# A nanobody interface with the bacterial UPF0251 protein SAMN04487824_12715

The starting design is a 112-residue nanobody: EVQLVESGGGLVQAGGSLRLSCVASGIDIYNYPMAWYRQPPGNERDWVATIFLDRIKYADSVKGRFTVSRDNAKNTLYLQMNSLEPEDTATYYCWDEFFEIWGQGTLVTVSS

Its target is the UPF0251 protein SAMN04487824_12715: MAGRKEKPRRVGIVPEYVSFSPGGLDAPRERRVQLTLDELEAIRLIDLEGLDQHQAAERMCVARATVAAVYARARHDIADALVNGKKIAIGGGSVTLAPLATRATPWPHKLEKNMTRIAVTHEDGNVFQHFGRTQSFKLYDVEDGKVVTSQVVGAGGVSHGALAGLLAENGVDVLICGGLGGGALAALQRAGVRVYGGAQGPADDAVASYLAGSMQQTDEASCDHHGHHEGGCGHGGCGH

In silico complex, binder last:
Amino acid sequence: MAGRKEKPRRVGIVPEYVSFSPGGLDAPRERRVQLTLDELEAIRLIDLEGLDQHQAAERMCVARATVAAVYARARHDIADALVNGKKIAIGGGSVTLAPLATRATPWPHKLEKNMTRIAVTHEDGNVFQHFGRTQSFKLYDVEDGKVVTSQVVGAGGVSHGALAGLLAENGVDVLICGGLGGGALAALQRAGVRVYGGAQGPADDAVASYLAGSMQQTDEASCDHHGHHEGGCGHGGCGH
Amino acid sequence: EVQLVESGGGLVQAGGSLRLSCVASGIDIYNYPMAWYRQPPGNERDWVATIFLDRIKYADSVKGRFTVSRDNAKNTLYLQMNSLEPEDTATYYCWDEFFEIWGQGTLVTVSS
Repeated sequence: MAGRKEKPRRVGIVPEYVSFSPGGLDAPRERRVQLTLDELEAIRLIDLEGLDQHQAAERMCVARATVAAVYARARHDIADALVNGKKIAIGGGSVTLAPLATRATPWPHKLEKNMTRIAVTHEDGNVFQHFGRTQSFKLYDVEDGKVVTSQVVGAGGVSHGALAGLLAENGVDVLICGGLGGGALAALQRAGVRVYGGAQGPADDAVASYLAGSMQQTDEASCDHHGHHEGGCGHGGCGH
Repeated sequence: EVQLVESGGGLVQAGGSLRLSCVASGIDIYNYPMAWYRQPPGNERDWVATIFLDRIKYADSVKGRFTVSRDNAKNTLYLQMNSLEPEDTATYYCWDEFFEIWGQGTLVTVSS
């Protein structure tokens, strides 16, 4: 007998691609399997990242037996799609997104190299005030003064000393932030990232101010306390 | 079973604004990739924007003018359209990529 409400499973990715179709021979058609977001997460944690089912259950905030069942369904449906030439469609499931600091969010490619990519240190829609402790960025790809795309990305668990490199490797041209230390500013400048500090409030408004020409570039470090105390998102434990 | 119902279309002058709604039933719109498309008179449907979980993407033609949002409690997807131009005239459709289901559409006419 069914009807029992499923406990939400924590997932650590927003998939970029949600449809996979057979490409061989003519005539694959309309048959498909559903891969729910929690099923995708189980495959990702166990088969791609190499965790065992206990570790995956901790990440997903559910019992190991639940992970075993989810994982068995996922493997069966993927095998069915591969063997029988079915489309894999990704969506659904009883899920919650993991905190941004713990998400494996792929950083998108710039659509065109002449676009300006703006990164904002980000927490819950607002500019996060400490660059070295930010757990996410909101990216804005801009063409002709207009935002083309925006997406929140995780900082990937990198150390605060590696954040400048992360931004540069991902084509970020402009950083908007609250405060940052002199070491971070120097690293960003070496990486060719223009820095606009002192921002507060909604991230979207900060970007609008930048695009309107209302922000001044930061050439000297603002205050950043020298404590090594990490931010509030220290671990991704299950809150239930 | 999955049903999408658009509303909010109408006649608006160039430079004006309009907000479209898409009420979904039979799915939780947060967990499925949702999109807005539009079909100008006599033309094919064009992609406008996509939303999935916390990720949003826009077509070049609407960037900076249109904003997608949703209200999960009402299971409703929104399209806020600002700085409307006559070429924005179209029937606007809500689309669920997973179920491949269209709404019935809502007509937007932008006069000069």

All structures are computer models, and effects on binding are predicted from them rather than measured. Numbering runs sequentially along each chain, without an antibody scheme.

The binder's CDR1 lies against the target's G91–G93 loop. CDR2 covers a hydrophobic patch of target V14, P15, V18, L37 and L97, and forms salt bridges with target E16 and R103. CDR3 meets the target strands carrying R32, Q34, K87, A89 and I90.

## CDR1 and CDR2 around the hydrophobic patch

Round 1 changes the binder from Y to M at position 30 and D to Q at position 54. Y30 grazes target L97, while D54 rests on L97 and pairs with target R103. Predicted binding is reduced. M30 has no stable contact, and Q54 keeps L97 but loses the salt bridge. Either mutation could be responsible.

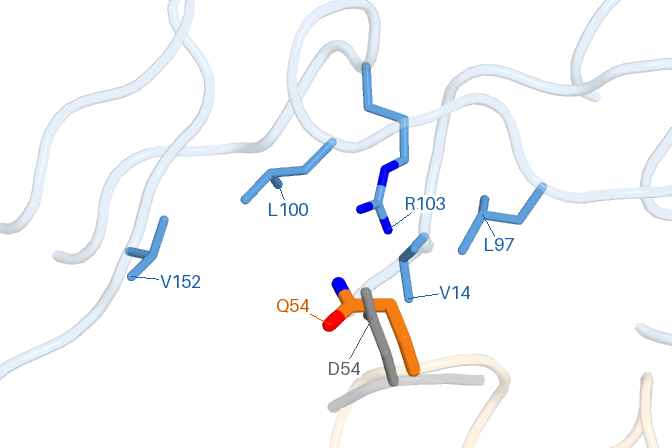
D to Q at position 54 near target V14, L97 and R103, with the old side chain gray, the new one orange and target residues blue. The close-ups each come from a single predicted structure, whose polar contacts are dashed; only those that persist from model to model count as bonds in the text.

Round 2 combines N to D at position 31 with F to Q at position 52. N31 hydrogen-bonds to the backbone of target G92 and G93, and F52 lies against target P15, V18 and L37. The pair is expected to hurt. D31 loses the G93 bond, and Q52 trades V18 and L37 for target V14. A polar amide may suit this patch poorly, though its effect is not isolated.

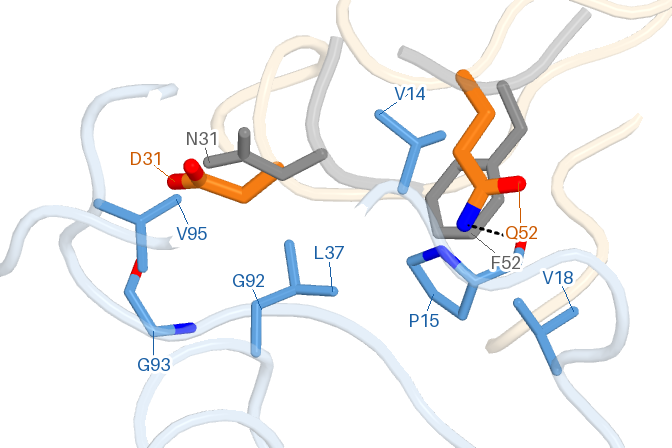
N to D at position 31 and F to Q at position 52, with target P15, V18, L37, G92 and G93.

Round 3 replaces the same ring over target P15, V18 and L37, with F to I at position 52. Predicted binding is unchanged, and F52 stays. I52 only brushes the patch, while contacts appear elsewhere with target K146, S150 and Q151. These may offset the looser fit, or hydrophobic character may suffice here.

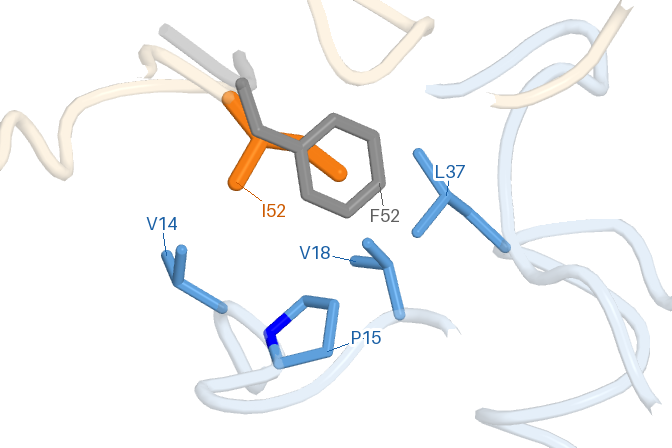
F to I at position 52, with target V14, P15, V18 and L37.

Round 4 makes D to T at position 54, where aspartate contacts target L97 and R103. Predicted affinity holds level, and D54 is retained. T54 touches the target only lightly and forms no salt bridge, suggesting that the bridge is dispensable.

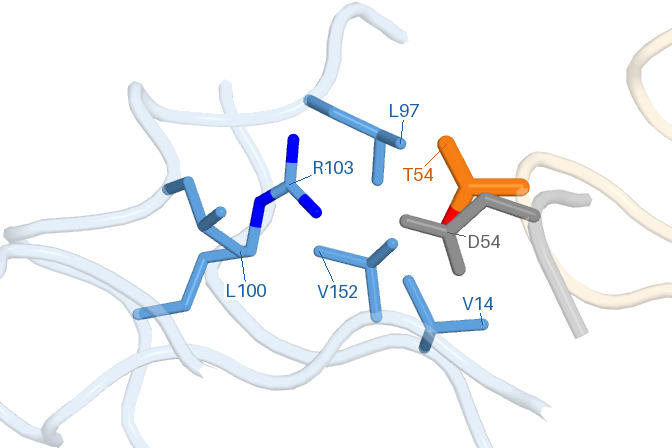
D to T at position 54, with target V14, L97 and R103.

Round 5 pairs N to G at position 31 with L to F at position 53. N31 engages target G92 and G93, and L53 sits among target V14, L37 and L97. The variant is expected to be a weaker binder. G31 keeps only the backbone bond to G92, while F53 retains leucine's partners and new hydrogen bonds form elsewhere. Lost loop packing or crowding by the larger ring could explain the result.

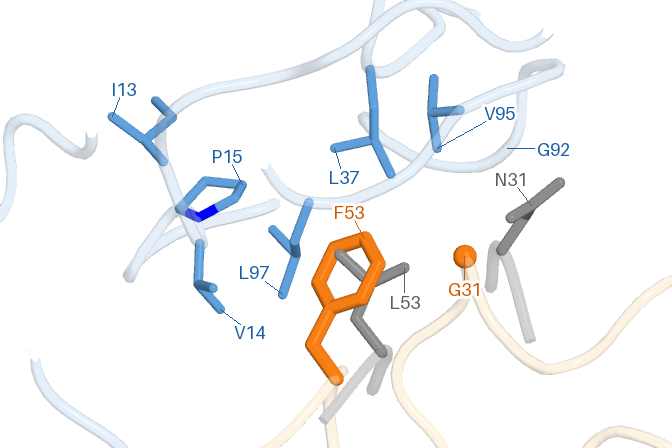
N to G at position 31 and L to F at position 53, with target V14, L37, G92 and L97.

## The charged residues of CDR2

Round 6 introduces R to F at position 55. The arginine contacts target V14 and Q151, hydrogen-bonds to the P15 backbone and forms a salt bridge with E16. Predicted affinity falls. F55 keeps only V14, and the likely cost is the loss of polar interactions that a phenyl ring cannot supply.

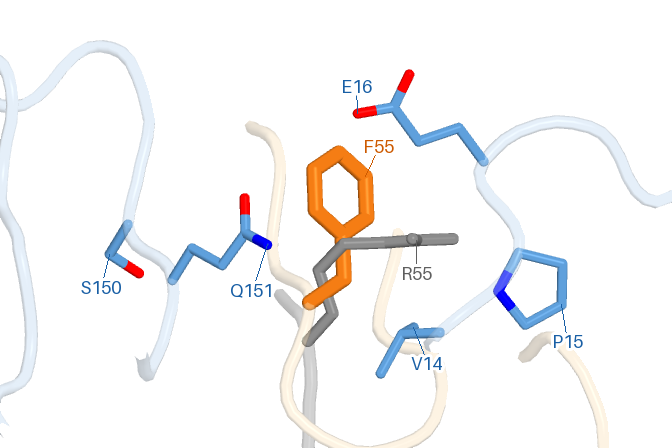
R to F at position 55, with target V14, P15, E16 and Q151.

Round 7 makes D to K at position 54, again replacing the partner of target L97 and R103. The mutation is predicted to impair binding. K54 still lies on L97 but has no salt bridge. Since threonine gives up that bridge without penalty, repulsion between lysine and R103 is a plausible cause.

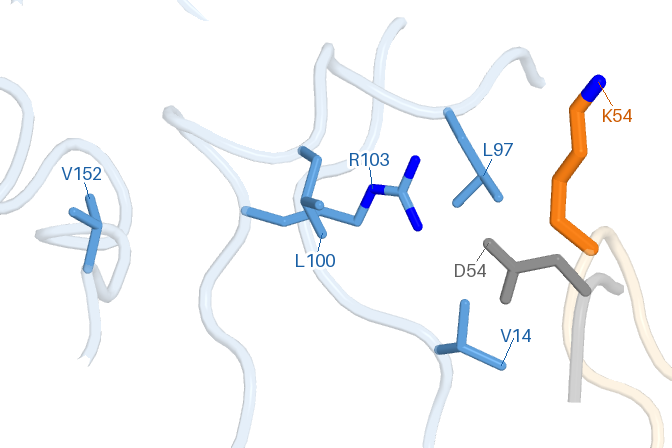
D to K at position 54, with target V14, L97 and R103.

Round 8 tests K to H at position 57, where lysine pairs with target E16. Predicted binding is about the same, so the starting sequence remains the working design. H57 makes no lasting contact. This bridge appears expendable, perhaps because binder R55 also engages E16.

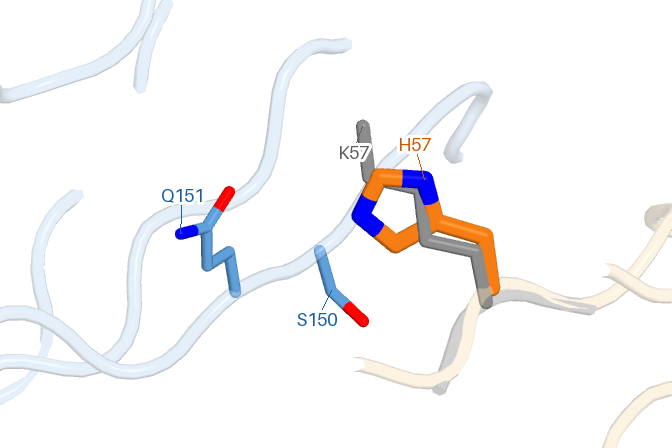
K to H at position 57, with the old binder laid onto the new pose beside target S150 and Q151.

## The glycine loop and its neighbouring surface

Round 9 makes N to T at position 31, whose asparagine contacts target G92 and G93. Predicted affinity rises, and T31 enters the working design. Threonine gives up the G93 bond but keeps the packing and backbone bond with G92, and it now reaches target L37. Its methyl group probably suits this border between loop and hydrophobic patch. Neither aspartate nor glycine makes that contact.

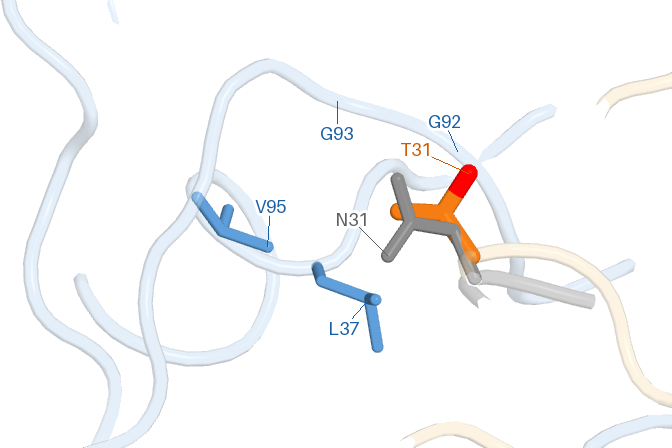
N to T at position 31, with target L37, G92, G93 and V95.

Round 10 combines D to I at position 54 with K to Y at position 57, replacing partners of target R103 and E16, respectively. Predicted binding is reduced relative to the new working design. I54 lies against target V14 and L97, and Y57 only skims E16. Losing both bridges may cost more than losing either, or one of the new side chains may fit poorly.

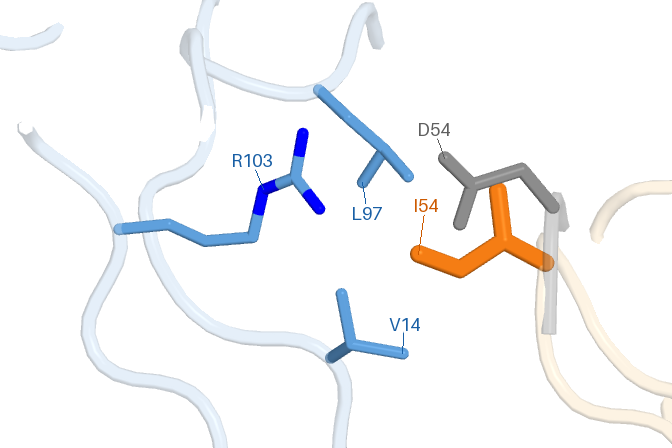
D to I at position 54, with target V14, L97 and R103.

Round 11 tries F to M at position 52, over target P15, V18 and L37. The mutation is expected to be neutral and is not kept. M52 reaches the same residues, suggesting that a flexible hydrophobic chain can stand in for the ring.

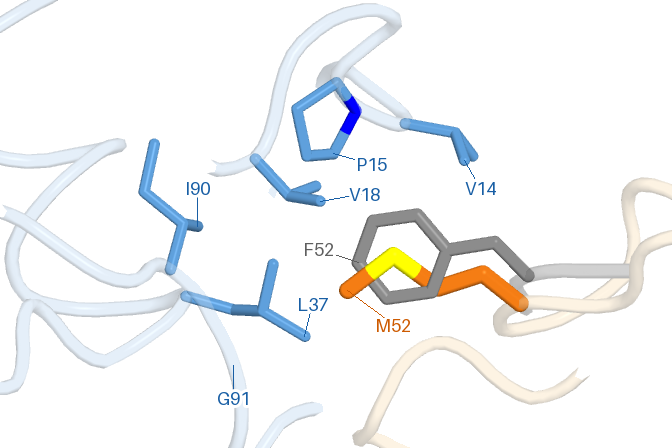
F to M at position 52, with target V14, P15, V18 and L37.

Round 12 makes P to Y at position 33 and F to Y at position 99. P33 rests on target V18, and F99 grazes target R32. Predicted binding is unchanged, and neither mutation is adopted. Each tyrosine repeats its predecessor's contact, so the added hydroxyls apparently find no useful partner.

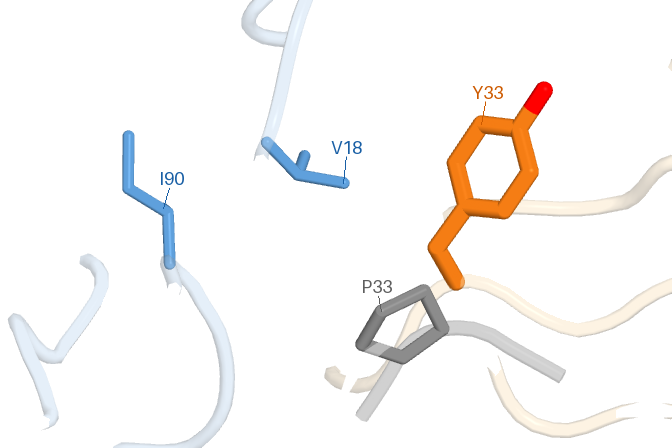
P to Y at position 33, with target V18 and I90.

Round 13 introduces Y to K at position 32. In the working design, Y32 hydrogen-bonds to target Q34 and covers target G91 and G92. Predicted affinity stays about level, and Y32 remains. K32 keeps only G92, and the contacts do not explain why this loss is tolerated.

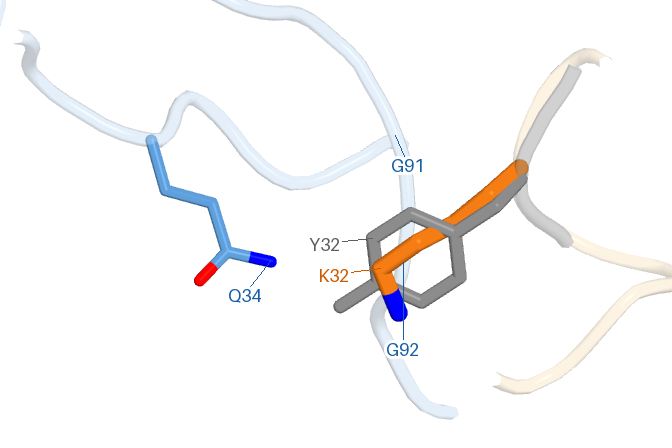
Y to K at position 32, with target Q34, G91 and G92.

## The target strands and the CDR2 contact surface

Round 14 pairs P to S at position 33 with F to V at position 98. P33 contacts target V18. F98 lies across target Q34, A89, I90 and G91, and its backbone hydrogen-bonds to target R32. The pair is predicted to improve binding, and both mutations join the working design. S33 only brushes V18, while V98 keeps A89 and the R32 bond. These sparser contacts do not explain the gain. Smaller side chains might let the loops settle more easily, but neither mutation can be credited alone.

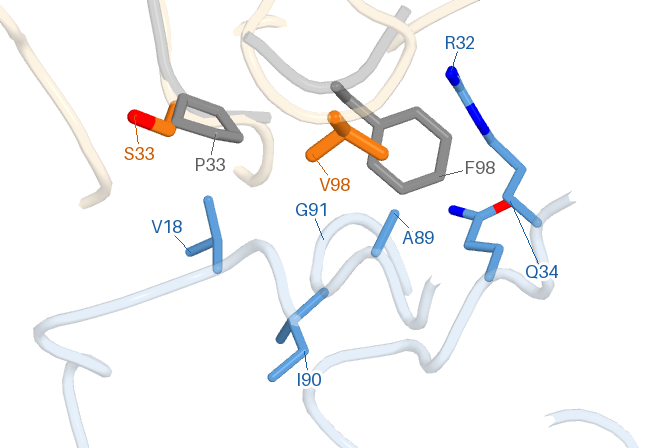
P to S at position 33 and F to V at position 98, with target V18, R32, Q34 and A89.

Round 15 makes M to I at position 34 and F to L at position 52. Binder M34 has no stable target contact, while F52 now covers target V14, P15, V18 and L37. Predicted binding is unchanged, and the pair is set aside. I34 also lacks a steady partner, and L52 keeps V14 and P15. New CDR3 contacts with target S19 and Q34 may compensate.

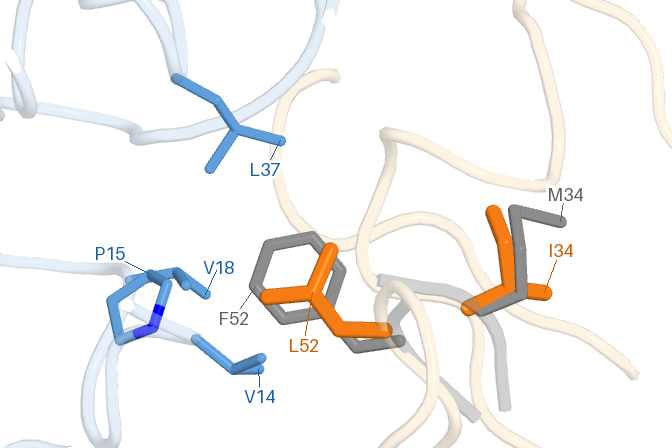
M to I at position 34 and F to L at position 52, with target V14, P15, V18 and L37.

Round 16 tests R to W at position 55, where arginine engages target V14, the P15 backbone and E16. The mutation is expected to hurt and is not carried forward. W55 makes only glancing contact with V14 and P15. As with phenylalanine, the missing salt bridge and hydrogen bond are the likely reason.

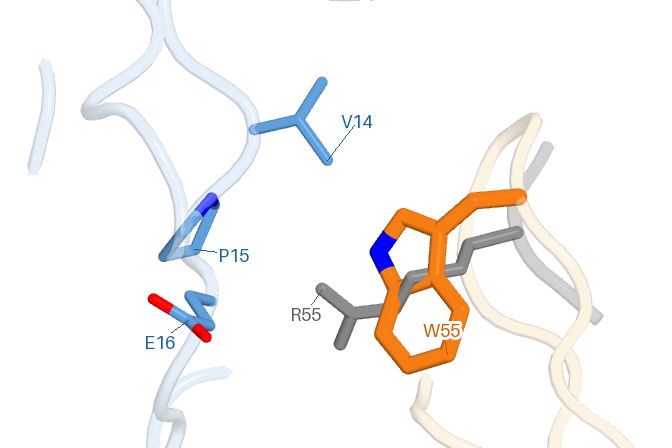
R to W at position 55, with target V14, P15 and E16.

## The whole interface

The best design comes from round 14 and carries N to T at position 31, P to S at position 33 and F to V at position 98. It is expected to be a far stronger binder than the start, and its interface is modelled with confidence.

Its sequence is: EVQLVESGGGLVQAGGSLRLSCVASGIDIYTYSMAWYRQPPGNERDWVATIFLDRIKYADSVKGRFTVSRDNAKNTLYLQMNSLEPEDTATYYCWDEVFEIWGQGTLVTVSS

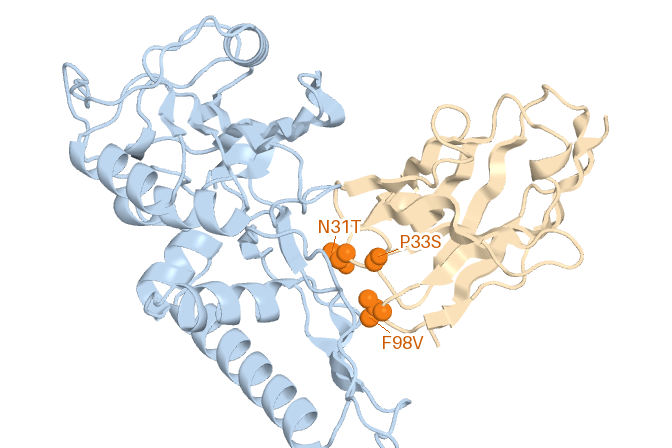
The final complex, with the target pale blue, the binder pale orange and side chains that differ from the start as orange spheres.

The predictions favor threonine at binder position 31, spanning target G92 and L37, and arginine at 55, engaging target E16 and the P15 backbone. Position 52 suits a hydrophobic side chain, with F, I and M comparable and L tolerated in a pair. Beside it, the retained L53 covers target V14, L37 and L97. The small residues S33 and V98 are favored together, with CDR3 held by a backbone bond to target R32 and a salt bridge from binder E100 to target K87.

The predictions argue against aromatic replacements at binder position 55 and lysine at 54. The salt bridges at 54 and 57 can each be spared, but keeping at least one looks safer. On the less certain evidence of paired mutations, D or G at 31, Q at 52 and F at 53 also warrant caution.